Student: A tryptophan sits beside a histidine on one helix of this site, on subunit C of an archaeal F(420)H(2) dehydrogenase.

The target sequence is: MTENTRMNEEQMAEKINAAFPEGITSIAISPRRIFMTINKDILLKLCNALKDEFGFEHVSCVCGVDMKTHFQTVYHISSYSNKVVAEIVVDNIPRDKPEVDSIAPLWGGANWHERETYDMYGIIFKGHPKMERILLQDDFGFFPLRKDYDVGRRVA

The starting minibinder, 65 residues long, is: NIKEKIIKRMKKLYYYYYYYYYYYFIIYAYIFYDDDNDDEGKKEFYYELKKKFNLYKEVLKRLFG

Folding the sequences together gives this model.
């Protein structure tokens, strides 16, 4: 006899909180959703747990946010087996050293999302197999979605 | 020209995302056939693609006006 092993968002959030007592600055739920704001230090360990322990299979979003004083990265990662979507915000990425660990080694689907984010914001994903621009030319000296991008400066 | 090269790359990425999300939507519908989540997968598919389209519109505006 096999038990139903599907874990809902409430059970999942409880287990994640227990497993990561430090590094989660906020966690909230809504129907089929978990929302987490985290320090960058736990991103890779949290995502490894999401993949291996909580059955997360699919990355639908990796993007950047320019908060003027710092950056954030935002991730939408789905567990289709548990019917839960996690929205993860990595907060307080320093603007003067904008680096965060890559999750591309965990989910190949994140690869081009991270390159796109780098291309637009200049946030470096450490451990990414090919951290290069994907939209703009290699010698383009700016990141066009940064808030301090000079909109009067145009590509020739 | 440079604008055309950027648009071509954007179309390639959008095409990749479209099929990437489409395959996950099909896998979801086939393997996890469960009526109460069918609309949710469809909403996620269109939501993520719309975000990419709006992102690329903004980038083109900032680069070229």
């Amino acid at each position: 006899m096999t038990e139903n092993t599907r874990m809902n968002e409430e059970q999942m959030a409880e287990k994640i909180n227990a497993a990561f007592p430090e590094g989660i600055t906020s966690i909230a739920i809504s129907p089929r959703r978990i929302f987490m704001t985290i320090n960058k230090d736990i991103l890779l360990k949290l995502c490894n747990a999401l993949k291996d322990e909580f059955g997360f299979e699919h990355v639908s979003c990796v993007c950047g946010v320019d908060m003027k004083t710092h950056f954030q990265t935002v991730y939408h990662i789905s567990s289709y087996s548990n019917k839960v979507v996690a929205e993860i915000v990595v907060d307080n990425i320093p603007r003067d050293k904008p680096e965060v660990d890559s999750i591309a080694p965990l989910w190949g689907g994140a690869n081009w999302h991270e390159r796109e984010t780098y291309d637009m914001y200049g946030i470096i994903f450490k451990g990414h197999p090919k951290m290069e621009r994907i939209l703009l030319q290699d010698d383009f000296g700016f990141f066009p979605l940064r808030k301090d991008y000079d909109v009067g400066r145009r590509v020739a | 020209n440079i604008k055309e090269k950027i648009i071509k790359r954007m179309k390639k990425l959008y095409y990749y995302y479209y099929y990437y999300y489409y395959y996950y939507f099909i896998i979801y519908a086939y393997i996890f056939y469960d009526d109460d989540n069918d609309d949710e997968g469809k909403k996620e598919f269109y939501y993520e693609l719309k975000k990419k389209f709006n992102l690329y519109k903004e980038v083109l505006k900032r680069l070229f006006g």

How should I read its mutations?

Tutor: Picture two binder helices joined by a loop, and compare each candidate with the best design so far. Every structure, and every gain, loss or tie, is computed rather than measured.

Student: What happens with Y28K and L55E in the binder?

Tutor: Y28, on the first helix, rests against target Y80, while L55, on the second, touches target E116 and L145. Computed binding goes down sharply, and no reliable pose emerges. A glutamate near E116 may be repelled, though either mutation could be responsible.

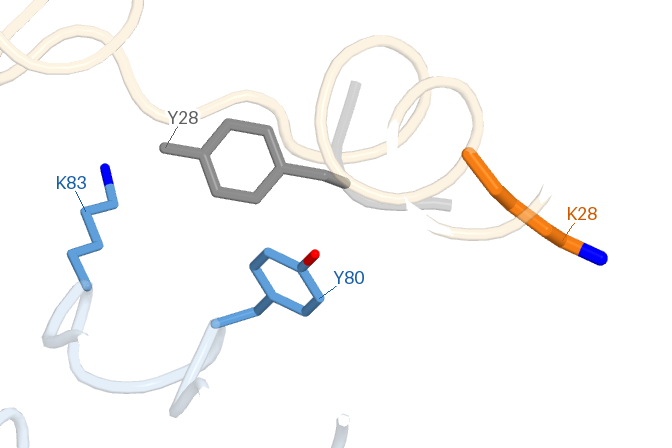
Y28K is overlaid on the earlier pose near target Y80 and K83, with the old side chain gray, the new one orange and target residues blue. Only one of the repeated predictions is pictured each time, with dashes for its possible hydrogen bonds; the discussion ignores those that don't recur across predictions.

Student: What about N37E with E48Y?

Tutor: The binder's loop residue N37 hydrogen-bonds to target R32 and touches K83. Its second-helix E48 hydrogen-bonds to target S60 and H76. This candidate comes out far behind in the prediction. Without a dependable pose, the contacts cannot tell us which mutation is at fault.

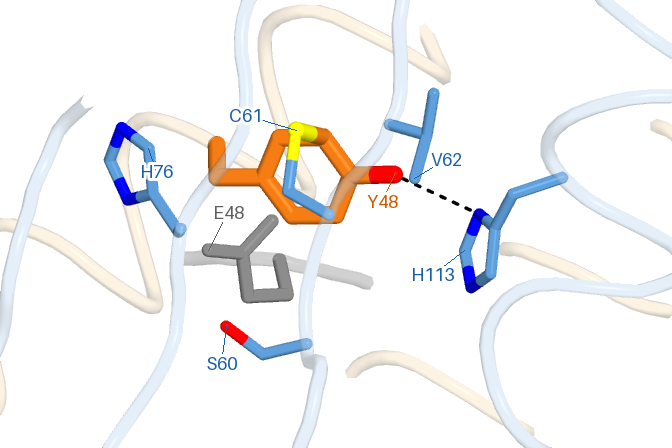
E48Y is shown with target S60, C61, H76 and H113.

Student: And Y21W with L55E?

Tutor: Binder Y21, on the first helix, lies against target H58 and S60 and bonds to the S60 backbone. Binder L55 meets target E116 and L145. The pair badly underperforms in silico, leaving the placement uncertain. L55E is a suspect again, but tryptophan might also crowd its neighbours.

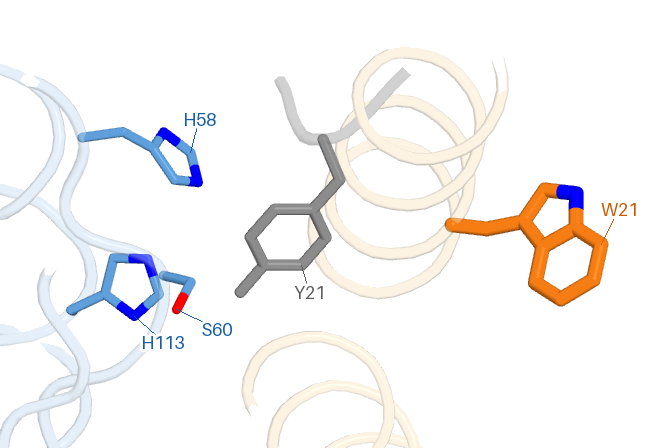
Y21W is overlaid on the earlier pose beside target H58, S60 and H113.

Student: How do E40D and L63K fare?

Tutor: Both lie on the second helix. E40 touches target R32 and forms a salt bridge with R33. L63 nestles against target F140, P144 and V155, with a backbone hydrogen bond to V155. The mutations are predicted to impair binding severely, and no pose is trustworthy. Burying lysine's charge could be costly, as could shortening the acid that reaches R33.

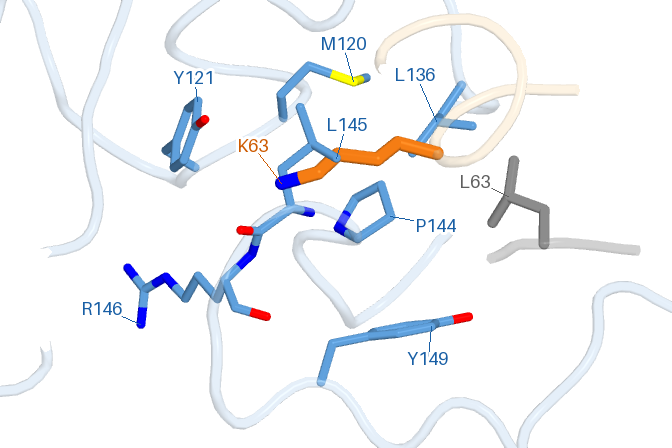
L63K is overlaid on the earlier pose near target M120, L136, P144 and L145.

Student: What do M10L and Y28R do?

Tutor: On the first helix, M10 touches target L135 and Y28 touches target Y80. Computed binding goes up, and both mutations carry forward. L10 and R28 keep those partners. Binder I6 gains contact with target L135, and binder L63 with L136, while binder Y17 trades target E116 for the H113 backbone. Snugger nonpolar packing may help, but this comparison isolates neither mutation.

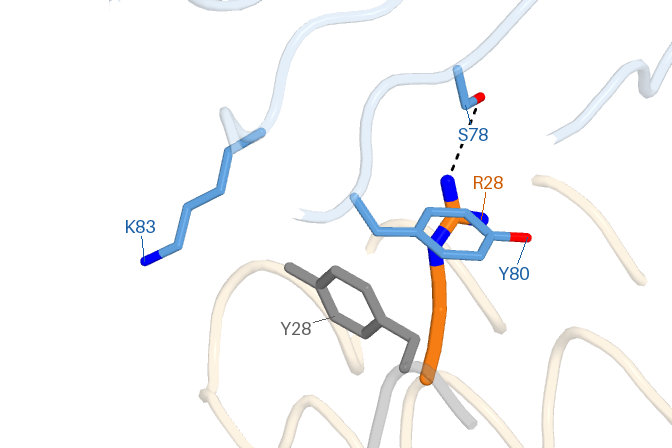
Y28R is shown with target S78, Y80 and K83.

Student: From that design, what about N37Y?

Tutor: Binder N37 now just leans on target K83. The candidate falls far behind in the prediction, with no convincing pose. Asparagine readily adopts turn conformations that most residues disfavor, so it may be shaping the loop.

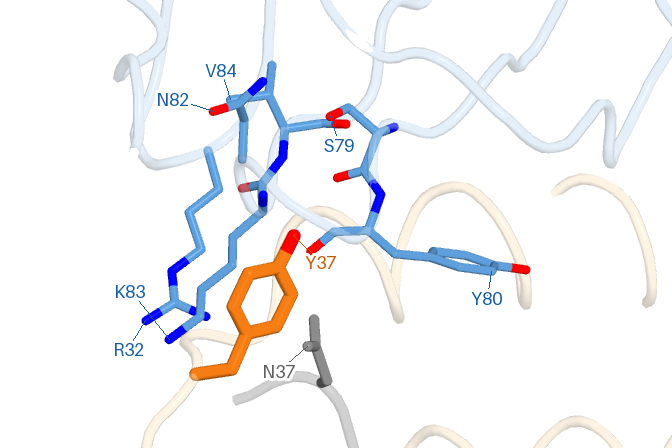
N37Y is overlaid on the earlier pose near target R32, Y80 and K83.

Student: And L13I together with N37Q?

Tutor: Binder L13, on the first helix, fits against target W112, that tryptophan, plus I134 and L135. Binder N37 touches target K83. Computed binding drops steeply, and the binder cannot be placed reliably. Isoleucine's branching near the backbone may spoil the fit, or losing the loop asparagine may be enough.

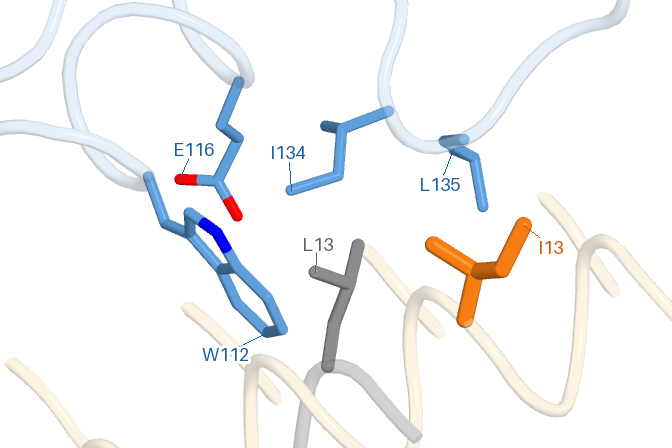
L13I is overlaid on the earlier pose beside target W112, I134 and L135.

Student: What does E48Y do alone?

Tutor: Binder E48 touches target S60 and hydrogen-bonds to H76. The mutation is predicted to improve binding and joins the best design so far. Y48 keeps both interactions and also lies against H76, so the ring probably adds useful surface. That casts suspicion on N37E in the earlier pairing, although the background differs.

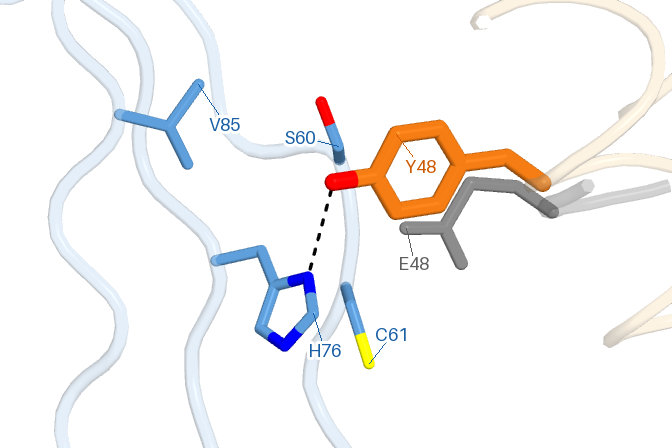
E48Y is shown with target S60, C61, H76 and V85.

Student: What if L10M restores the methionine?

Tutor: Binder L10 rests on target L135. Computed binding is essentially unchanged, so leucine stays. Methionine touches L135 too, suggesting that either greasy side chain serves and that Y28R may have mattered more in the earlier gain.

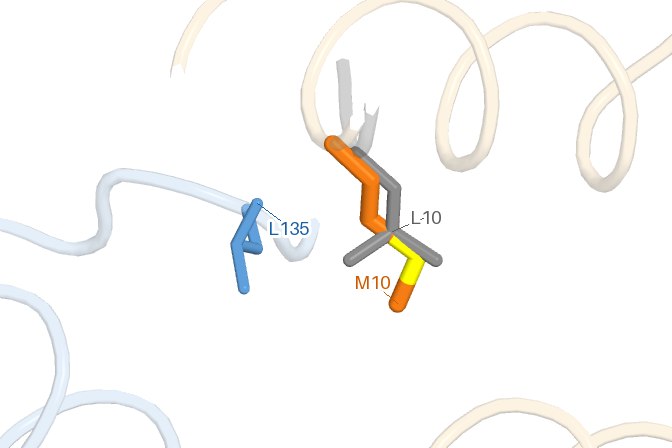
L10M is shown beside target L135.

Student: How about Y21N?

Tutor: Binder Y21 lies against target S60 and bonds to its backbone. This candidate underperforms heavily in silico. N21 bonds to target H58 instead, and binder Y20 loses its bond to the target V59 backbone. Asparagine is probably too short to replace tyrosine, whose particular reach and shape may suit this spot.

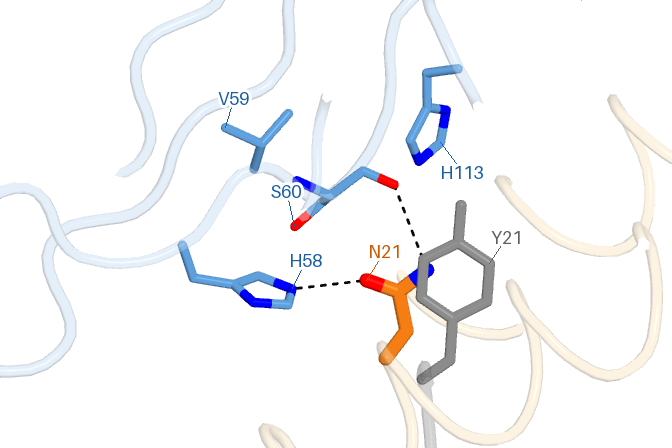
Y21N is shown with target H58, V59, S60 and H113.

Student: What follows from I6V?

Tutor: I6, early in the first helix, touches target L135. The prediction is about level, and isoleucine stays. V6 only grazes target L136, while binder Y24 picks up contacts with target Y80. This edge of the interface seems to tolerate a smaller side chain.

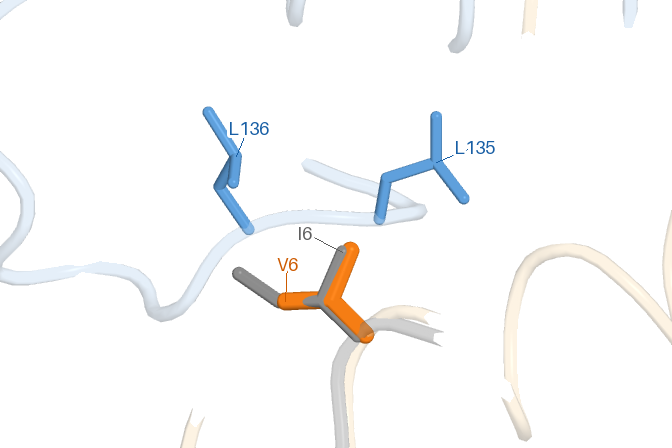
I6V is shown with target L135 and L136.

Student: And K52L?

Tutor: K52, on the second helix, hydrogen-bonds to target H113 and forms a salt bridge with E116. Computed binding plunges, with no credible pose. Leucine can make neither interaction, so it likely leaves those polar groups without a partner.

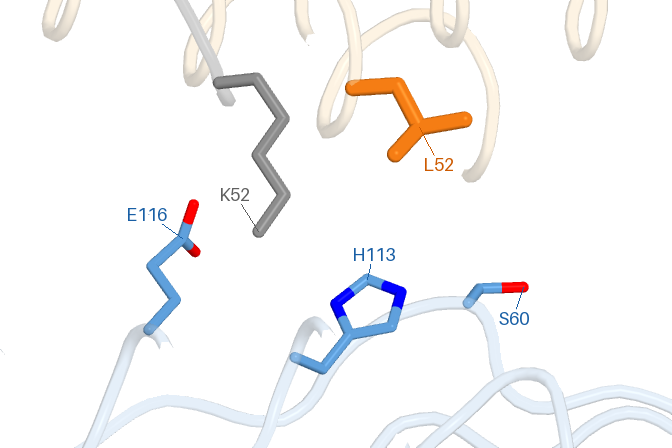
K52L is overlaid on the earlier pose near target S60, H113 and E116.

Student: What about I2A with Y20K?

Tutor: Binder I2 has no lasting target contact at this stage. Y20, midway along the first helix, touches target H58 and G109 and bonds to the V59 backbone. The candidate comes out ahead in the prediction, and both mutations are kept.

K20 preserves those contacts and adds hydrogen bonds to target H113 and the G109 backbone, while A2 just brushes target V155 and A156. Target E57 also gains a hydrogen bond from binder Y24 and a salt bridge from binder R28. Lysine's flexible, hydrogen-donating tip plausibly suits this cluster of acceptors, but its share of the gain is not isolated.

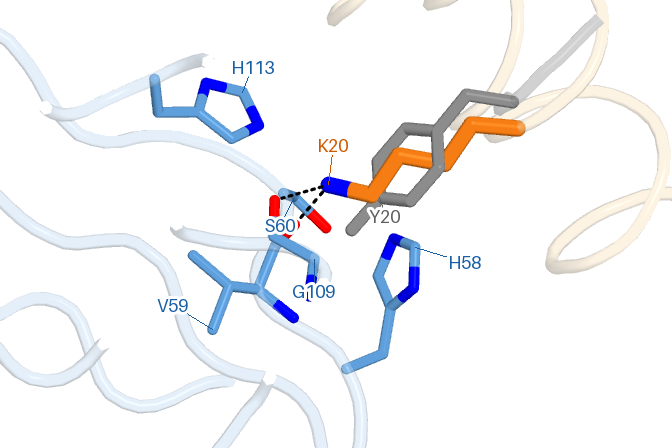
Y20K is shown with target H58, V59, G109 and H113.

Student: How does K61R compare?

Tutor: K61, late in the second helix, has no consistent partner on the target. The two designs roughly tie in silico, so lysine remains. Arginine finds no partner either, which probably explains the indifference.

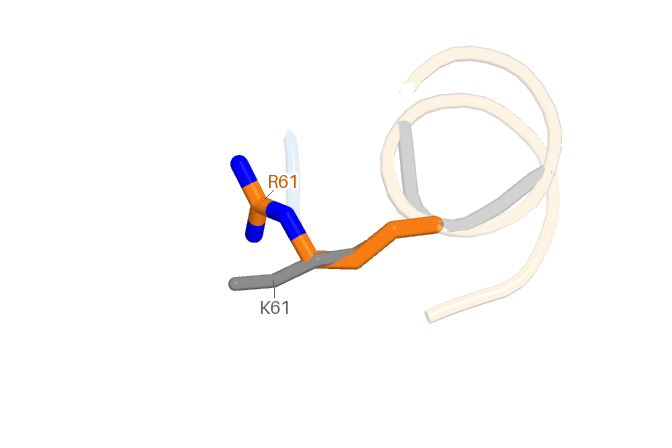
K61R is shown with no target residue near enough to draw.

Student: What happens with R9M and R28V?

Tutor: On the first helix, R9 touches target L135 and bonds to its backbone, while R28 pairs with target E57 and leans on Y80. The mutations are predicted to impair binding greatly, and the pose becomes uncertain. Neither new side chain can supply those polar interactions, so either loss might matter.

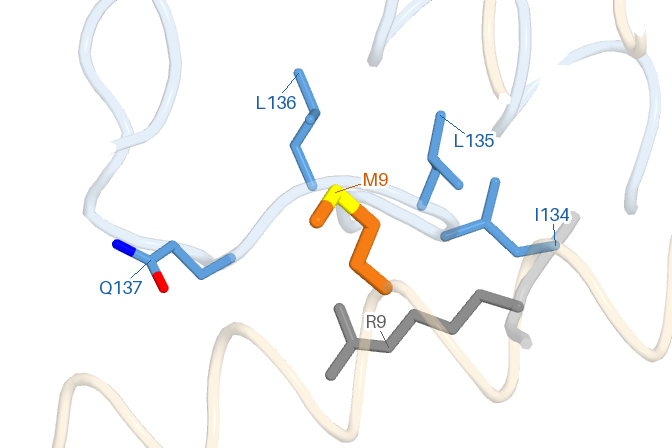
R9M is overlaid on the earlier pose beside target I134, L135, L136 and Q137.

Student: And Y17H with L55N?

Tutor: Binder Y17 rests on target H113 and bonds to its backbone, and binder L55 touches target E116. Computed binding goes down a long way. H17 still touches H113 but bonds to E116, and N55 shifts to target L145. Binder L13 loses target W112, and binder K20 loses its bond to H113. The pair seems to unsettle the first helix's fit, though the blame cannot be divided.

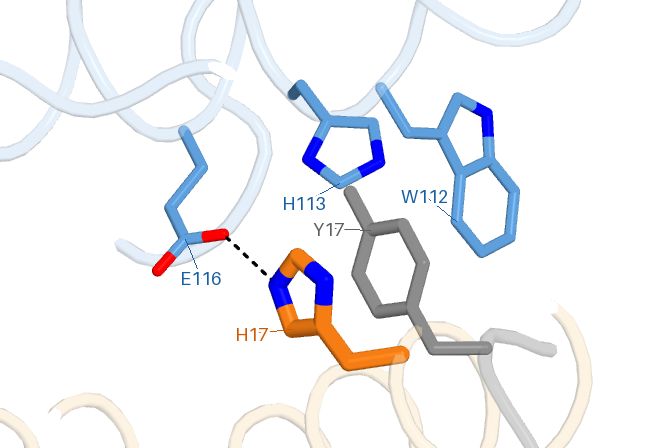
Y17H is shown with target W112, H113 and E116.

Student: What do E44R and R62F give?

Tutor: On the second helix, E44 forms a salt bridge with target R33. R62 bonds to the backbone of target P144 and R146 and lies against P144, L145 and Y149. This candidate lands far behind in the prediction, without a reliable pose. R44 may repel R33, and phenylalanine's ring cannot replace arginine's hydrogen bonds. Either could account for it.

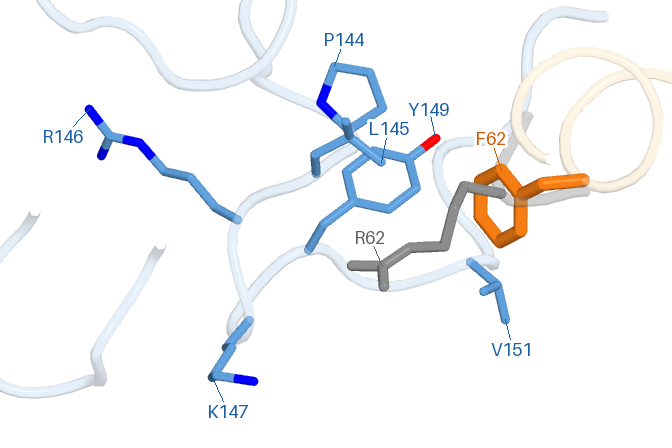
R62F is overlaid on the earlier pose near target P144, L145, R146 and Y149.

Student: What if Y48E brings back the glutamate?

Tutor: Binder Y48 sits against target S60 and H76 and hydrogen-bonds to H76. The reversal strongly underperforms in silico, so tyrosine stays. E48 keeps the hydrogen bond but loses the packing, and binder Y17 and K20 lose their bonds to target H113. The ring apparently supports the surrounding interface too.

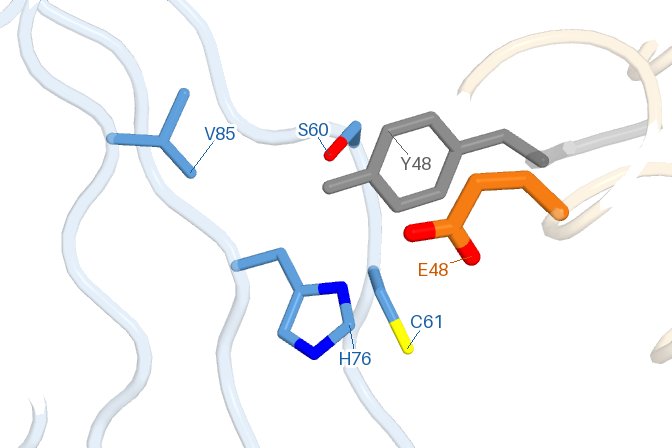
Y48E is shown with target S60, C61, H76 and V85.

Student: And D35V?

Tutor: D35, in the binder's loop, makes no persistent target contact. Computed binding holds about steady, and aspartate is retained. Valine also stays clear of the target. Binder K20 loses its bond to the target G109 backbone, seemingly at little cost.

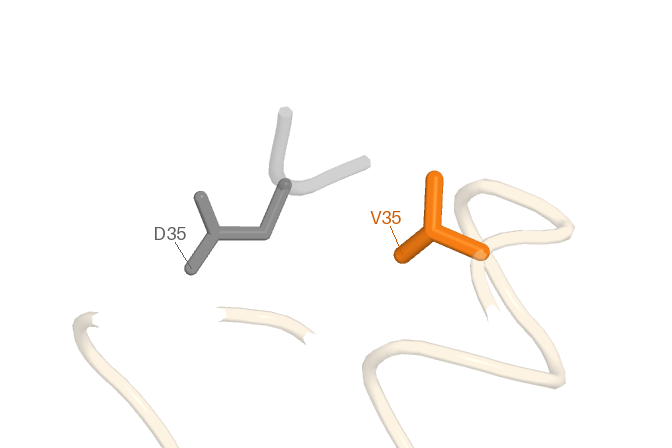
D35V is shown with the old binder overlaid on the new pose and no target residue near enough to draw.

Student: Which design is best overall?

Tutor: The one carrying I2A, M10L, Y20K, Y28R and E48Y. It comes out far ahead of the start in the prediction, with a confidently modelled interface.

Its sequence is: NAKEKIIKRLKKLYYYYYYKYYYYFIIRAYIFYDDDNDDEGKKEFYYYLKKKFNLYKEVLKRLFG

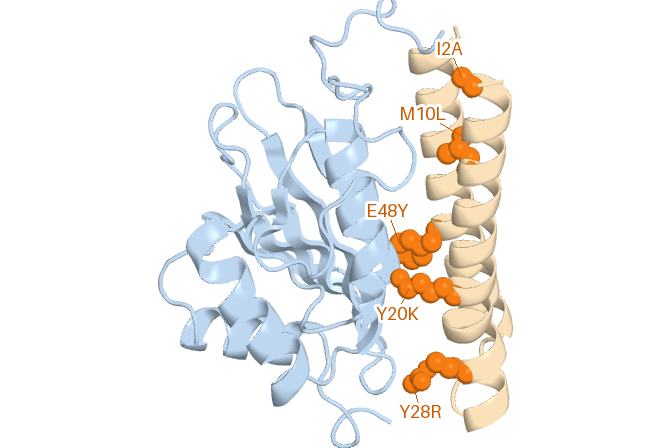
The final complex is shown with the target pale blue, the binder pale orange and side chains that differ from the start as orange spheres.

Student: So what does this target want from a binder?

Tutor: The predictions favor a polar centre lined with aromatic rings. Binder K20 donates hydrogen bonds around target V59, G109 and H113, and binder K52 pairs with target E116. Tyrosines at binder positions 17, 21 and 48 combine packing with hydrogen bonding at target H113, S60 and H76 respectively.

Beside that centre, they favor nonpolar side chains at binder positions 6, 10 and 13 over target W112, I134 and L135, and leucine at 63 against target L136, F140 and P144. Binder R9 and R62 reach the target backbone, while binder R28 and E44 complement target E57 and R33. The evidence for these four, and for positions 13, 17, 20 and 63, comes from paired mutations.

The predictions argue against making binder position 52 nonpolar, trading the rings at 21 or 48 for smaller polar groups, or replacing the loop's N37. Less certainly, they disfavor polar residues at 55 and a charge at 63. Positions 35 and 61, away from the target, appear to leave room for variation.